Designing a minibinder against a DUF1905 domain-containing protein

Our target is a DUF1905 domain-containing protein from Bacteroidota.

Target sequence: MVKFKTKILQFQEMGDKSGWSYIKISAKLAEQLKPGNKKSFRVKGKLDDLAISGMALLPMGEGDFIMALKAAIRKSLRKQKGDTLDVQLEVDGKVILPPKDLLDCLADEPKALEHFKSLPKSHQNWYGNWVKTAKMEATRTRRISQIVDAMMKKMSFGDMLRAYGEQVRSLREDR

Starting binder: DEDKAKMKKIRRKMYGLLLKKLDESDDDDDEIEDIYANDIDMLNHAKSLDELMLIADQVKEYLEQQ

This is the structural model for those sequences.
Amino acid sequence: MVKFKTKILQFQEMGDKSGWSYIKISAKLAEQLKPGNKKSFRVKGKLDDLAISGMALLPMGEGDFIMALKAAIRKSLRKQKGDTLDVQLEVDGKVILPPKDLLDCLADEPKALEHFKSLPKSHQNWYGNWVKTAKMEATRTRRISQIVDAMMKKMSFGDMLRAYGEQVRSLREDR
Amino acid sequence: DEDKAKMKKIRRKMYGLLLKKLDESDDDDDEIEDIYANDIDMLNHAKSLDELMLIADQVKEYLEQQ
């Protein structure tokens, strides 16, 4: 468990005047919370007197993390940008399960399921997330098939997207 | 390096989009928070400009469908 004081910040990059509020968890504090971890994780504890649980810490590079303060939390705290918070945090052990239809399709190919289960849980969540974000059933079915194929070929997530992705240049402005 | 500078710019843009969407989501929607956290993890994991742009395109596509 770590205890610290910090200020509520507002992220205004991206040219948008609508800002969202967050607090920063320094690399030093994040190392104390979960040694050696560089990926998002869930925490519980308190912001001032407000009990929180299941709150995501999101990596922002160089070992720093942030916690987004949604509107309901800010209203409960009666605080805004520039105000100071007393923060108490510890790791929250929430478990994320892959979508059942993905697991069912992987099970039809035992070697694909074996490889999938050998991946770190965070990597398993990347594939699960890609399935969950498909709004059209046809897209969801296609992504599941592509994941099964990628597992049979032992491809990384990035390699899979490169081999099967269809939208690859929306942010390439200077090539 | 030119690619690293461009990758940093793309990451900052994508973080802003994702965190804005997170701020707009229902407070009790744990699944959406998990999805956005994983998106940020994937963006941070990318080791090349090409990989980062693939991930960013996938994230933007699904955000536009929300």

Every structure and outcome here is a model's prediction, and none has been tested by experiment.

Mutant 1. We begin with Q58N, in the binder's third helix. The starting design, our first template, has no reliable placement on the target, so we cannot say what Gln58 touches. The predicted outcome is essentially no change in affinity. With the shorter amide the placement is still uncertain, and we keep the template.

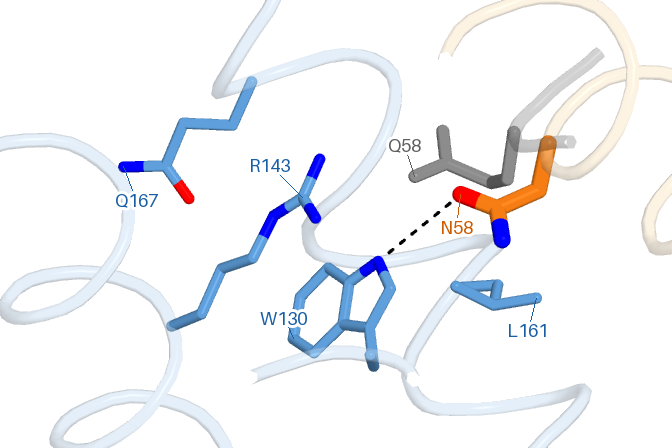
Q58N beside target Trp130, Arg143, Leu161 and Gln167, with the old side chain gray, the new one orange and the target's residues blue. These views use one predicted model apiece and draw its polar contacts as dashes; only those that persist from model to model count as bonds in the text.

Mutant 2. Y62F removes a hydroxyl from the same helix, where Tyr62 likewise has no known partner. Were the binder to take it on, predicted binding would stay about the same. The complex remains unresolved, and Tyr62 stays.

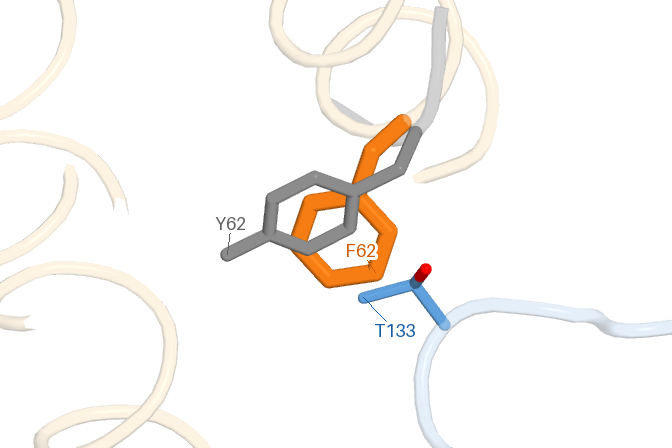
Y62F with target Thr133.

Mutant 3. K13G strips the side chain from Lys13, a first-helix residue whose contacts are also unknown. Against the template, this mutant roughly ties on modelled affinity. Again we have no trustworthy structure to interpret, so we retain the lysine.

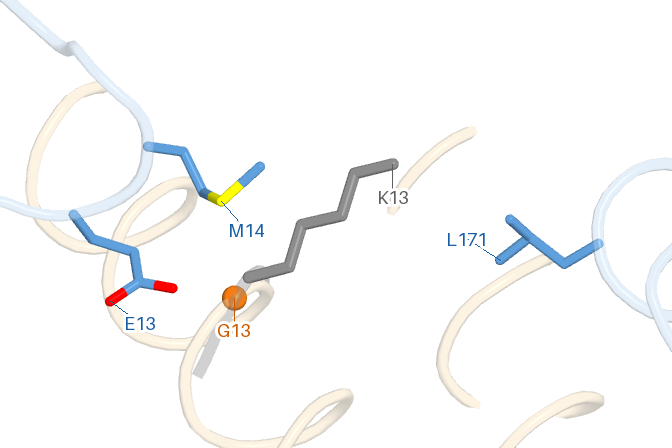
K13G with target Glu13, Met14 and Leu171.

Mutant 4. Q65D puts an acid near the end of the third helix, where we cannot assign Gln65 any contacts. Computed affinity shows no real departure from the template. The binder still does not settle, and the replacement is dropped. Such ties tell us little about what these positions would need in a formed interface.

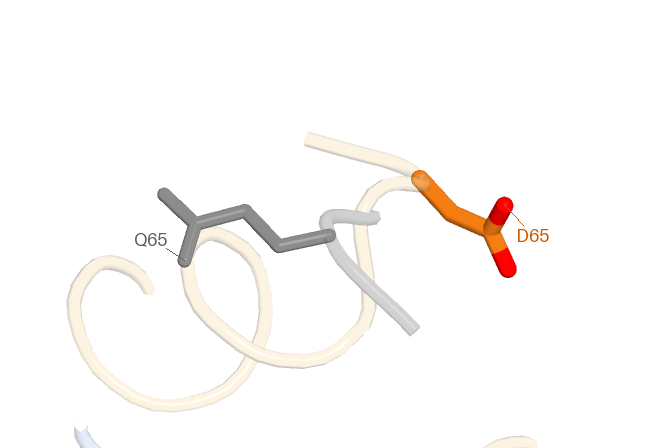
Q65D with the old binder laid onto the new pose, and no target residue near enough to draw.

Mutant 5. D39N neutralizes Asp39 in the second helix, another residue without an established partner. In predicted binding, the advantage goes to the mutant. The binder now takes a definite position, with Asn39 hydrogen-bonding to target Asn129. An amide can donate a hydrogen bond as well as accept one, and shedding a charge may also help this very acidic stretch approach the target. This becomes our template.

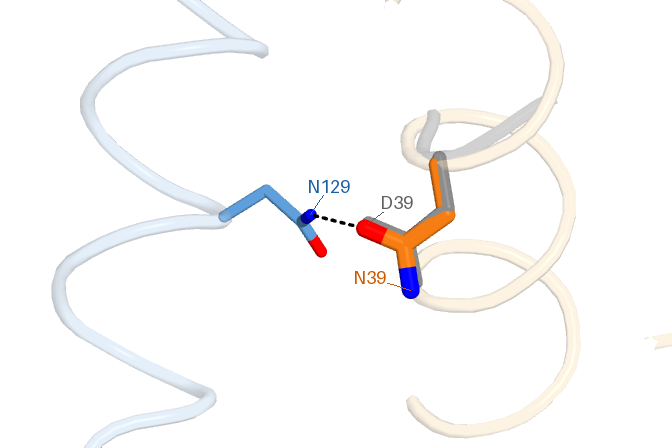
D39N with target Asn129.

Mutant 6. M42V changes second-helix Met42, which lies against target Trp126 and Phe157. The prediction is a loss of affinity. Valine reaches the same rings, and binder Lys20 picks up target Trp20, but the third helix suffers: Leu54 leaves target Leu161, and Glu61 loses its salt bridge to target Arg143. A short, branched side chain probably fills this space less well and shifts the helices. We keep methionine.

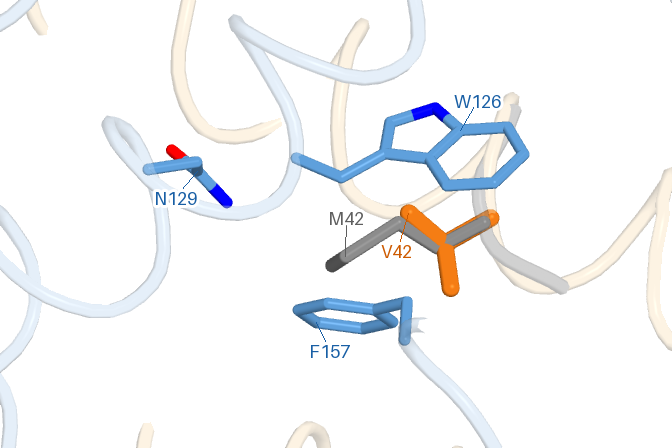
M42V with target Trp126, Asn129 and Phe157.

Mutant 7. N39E replaces the binder asparagine that hydrogen-bonds to target Asn129. Making this change would weaken predicted binding. Glutamate only grazes target Asn129 and Thr133. Binder residues 25 to 27 gain contacts around target Lys70 and Ala72, but binder Asp30 and Asn38 lose some of theirs. Both acids have now fared worse than asparagine, suggesting that negative charge is unwelcome here. Asn39 stays.

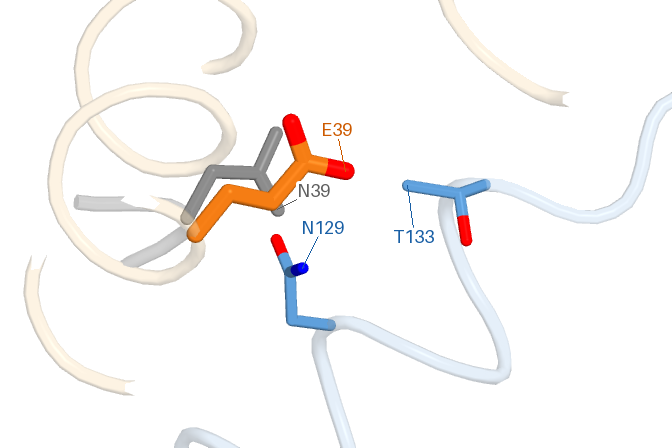
N39E with target Asn129 and Thr133.

Mutant 8. Q65N shortens binder Gln65, which now rests against target Lys135. On modelled affinity, mutant and template finish about level. Asparagine keeps that contact and adds a backbone hydrogen bond to the lysine, while binder Asp30 loses a salt bridge to target Arg42. The changes may offset each other, and the template stands.

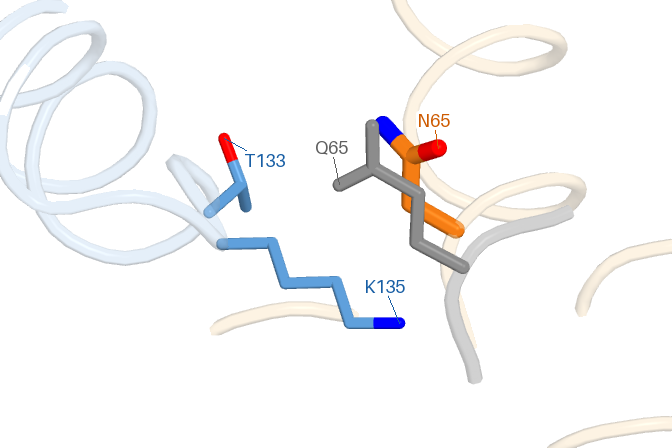
Q65N with target Thr133 and Lys135.

Mutant 9. N38S alters second-helix Asn38, which sits against target Asn125 and Asn129. Computed affinity improves over the template. Serine hydrogen-bonds to target Asn129, while binder Asn39 gives up its own bond there. Binder Asp34 now bonds to both target asparagines, and binder Glu31 pairs with target Lys132. Although binder Asp30 and Asp41 lose contacts, the smaller side chain seems to allow a better polar network. We carry Ser38 forward.

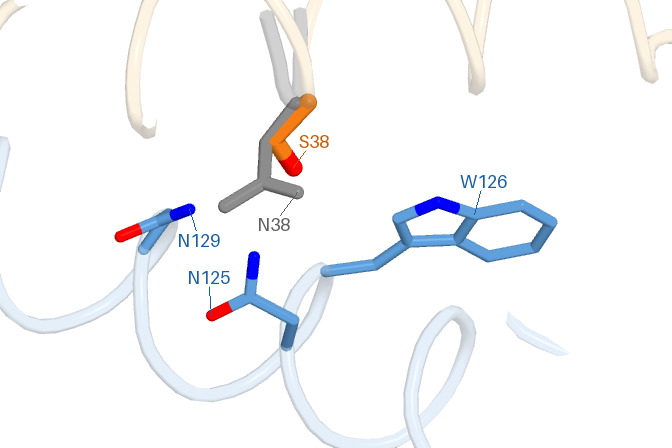
N38S with target Asn125, Trp126 and Asn129.

Mutant 10. L19M takes us to the first helix, where Leu19 leans on target Trp20. The predicted binding comparison favors the mutant. Methionine keeps the tryptophan and extends to target Leu58 and Ala68, while binder Tyr15 also comes against Trp20. The longer, flexible chain probably reaches farther across this hydrophobic patch on the target's strands. Met19 joins the template.

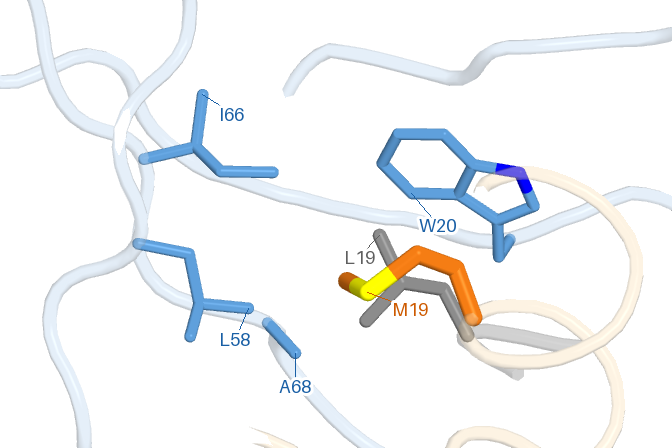
L19M with target Trp20, Leu58, Ile66 and Ala68.

Mutant 11. K20N replaces its neighbor, binder Lys20, which forms a salt bridge with target Asp16 and a hydrogen bond with target Ser18. Here the model predicts a drop in affinity. Asparagine makes neither interaction and merely brushes target Gly19 and Trp20. It apparently lacks the reach and charge this loop calls for, so Lys20 remains.

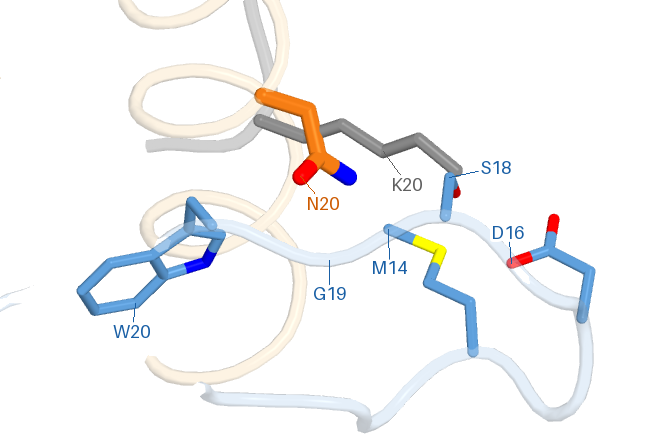
K20N with target Met14, Asp16, Ser18, Gly19 and Trp20.

Mutant 12. E61S changes third-helix Glu61, which in this template has only a glancing contact with target Arg143. With this replacement, the binder would suffer a large loss of predicted binding. Serine finds a hydrogen bond to target Glu166, but binder Glu33 leaves target Met55, and binder Asp34 loses its bond to target Asn125. Attraction to the arginine may matter more than it appears, though the contacts do not explain so large a fall. We keep Glu61.

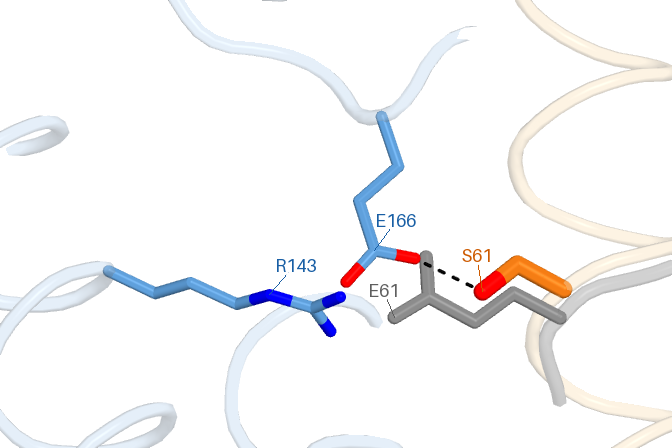
E61S with target Arg143 and Glu166.

Mutant 13. Y15F removes the hydroxyl from first-helix Tyr15, whose ring meets target Trp20. Against the template, this mutant wins on modelled affinity. Phenylalanine holds the tryptophan and adds target Met60, so a wholly nonpolar ring probably suits this patch better. Elsewhere, binder Asp41 switches its hydrogen bond from target Ser40 to Trp126, and binder Ser38 fits less snugly against target Asn129. We adopt Phe15.

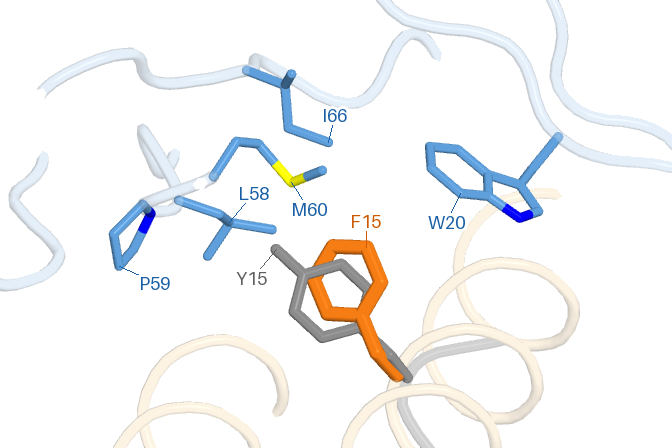
Y15F with target Trp20, Leu58, Pro59, Met60 and Ile66.

Mutant 14. M19K puts a charge in place of binder Met19, which spans target Trp20, Leu58 and Ala68. Computed affinity declines sharply from the template. Lysine abandons Leu58 and Ala68, lying along target Gly19 and Trp20 and bonding to the backbone of target Ser18. Binder Phe15 loses the tryptophan, and binder Asp23 loses its backbone partners, target Ser21 and Ala71. Taken with the leucine result, this suggests that length helps only when the tip is nonpolar. Met19 stays.

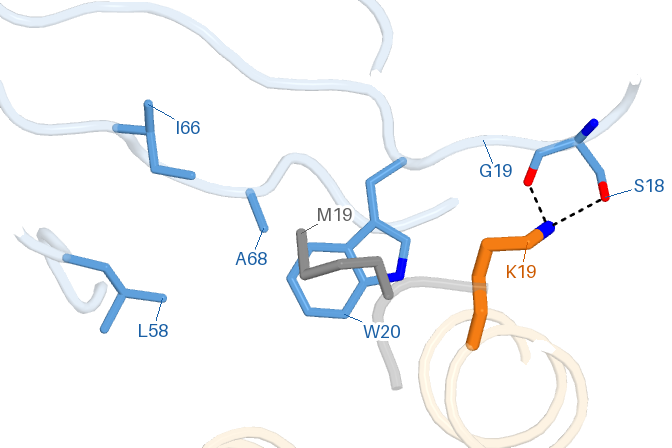
M19K with target Ser18, Gly19, Trp20, Leu58, Ile66 and Ala68.

Mutant 15. D30N neutralizes second-helix Asp30, which forms a salt bridge with target Lys94. In predicted binding, the advantage lies with the template. Asparagine bonds to the backbone of target Ser53 and rests on target Gly54, which apparently does not make up for the lost charge pair. We retain Asp30.

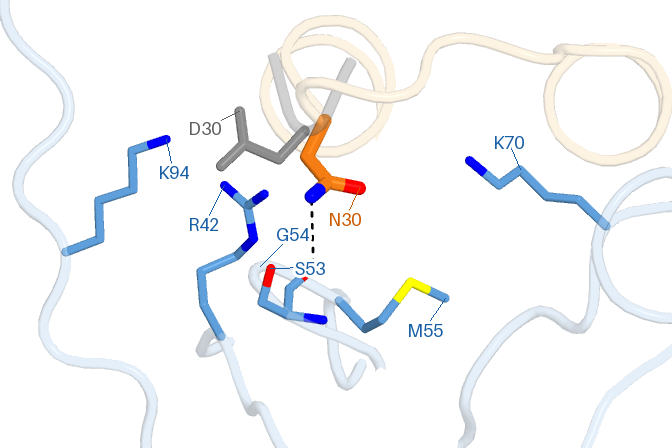
D30N with target Arg42, Ser53, Gly54, Met55, Lys70 and Lys94.

The best design overall is therefore mutant 13, carrying Y15F, L19M, N38S and D39N. It is predicted to bind far better than the start, and its interface is modelled with confidence.

Final binder: DEDKAKMKKIRRKMFGLLMKKLDESDDDDDEIEDIYASNIDMLNHAKSLDELMLIADQVKEYLEQQ

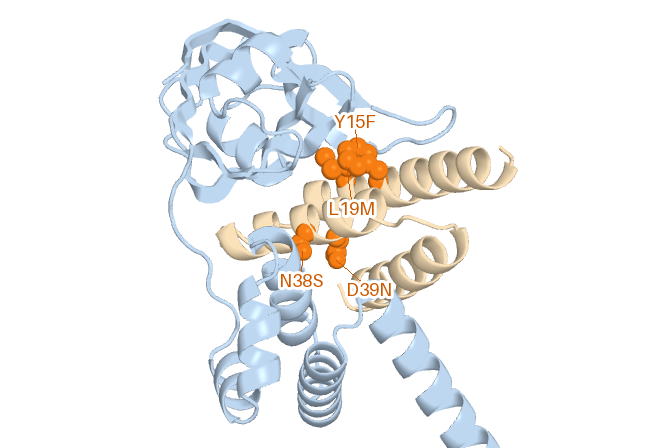
The whole final complex, with the target pale blue, the binder pale orange and the side chains that differ from the start as orange spheres.

So what does this target want? From the binder's first helix, the predictions favor a nonpolar ring at 15 and a long hydrophobic chain at 19, together covering target Trp20, Leu58, Met60 and Ala68. Beside them, a long, positive side chain at 20 meets target Asp16.

In the second helix, they favor an acid at 30 for target Lys94, a small hydrogen-bonding residue at 38 for target Asn129, and methionine at 42 against target Trp126 and Phe157. A neutral amide is preferred at 39, even though it makes no notable contact in the final complex. In the third helix, glutamate is favored at 61, for uncertain reasons.

Other binder residues support the modelled interface but were never varied. Asp23 ties down target Ser21, Ala71 and Arg74, Asp34 bonds to target Asn125 and Asn129, and Leu54 lies on target Leu161. Binder Gln58 and Tyr62 meet target Trp130 and Thr133, respectively, but were changed only before the binder had settled, so their preferences remain open.

Above all, the predictions argue against lysine at 19 and serine at 61. They also disfavor an acid at 39, valine at 42, and giving up the charge at 20 or 30.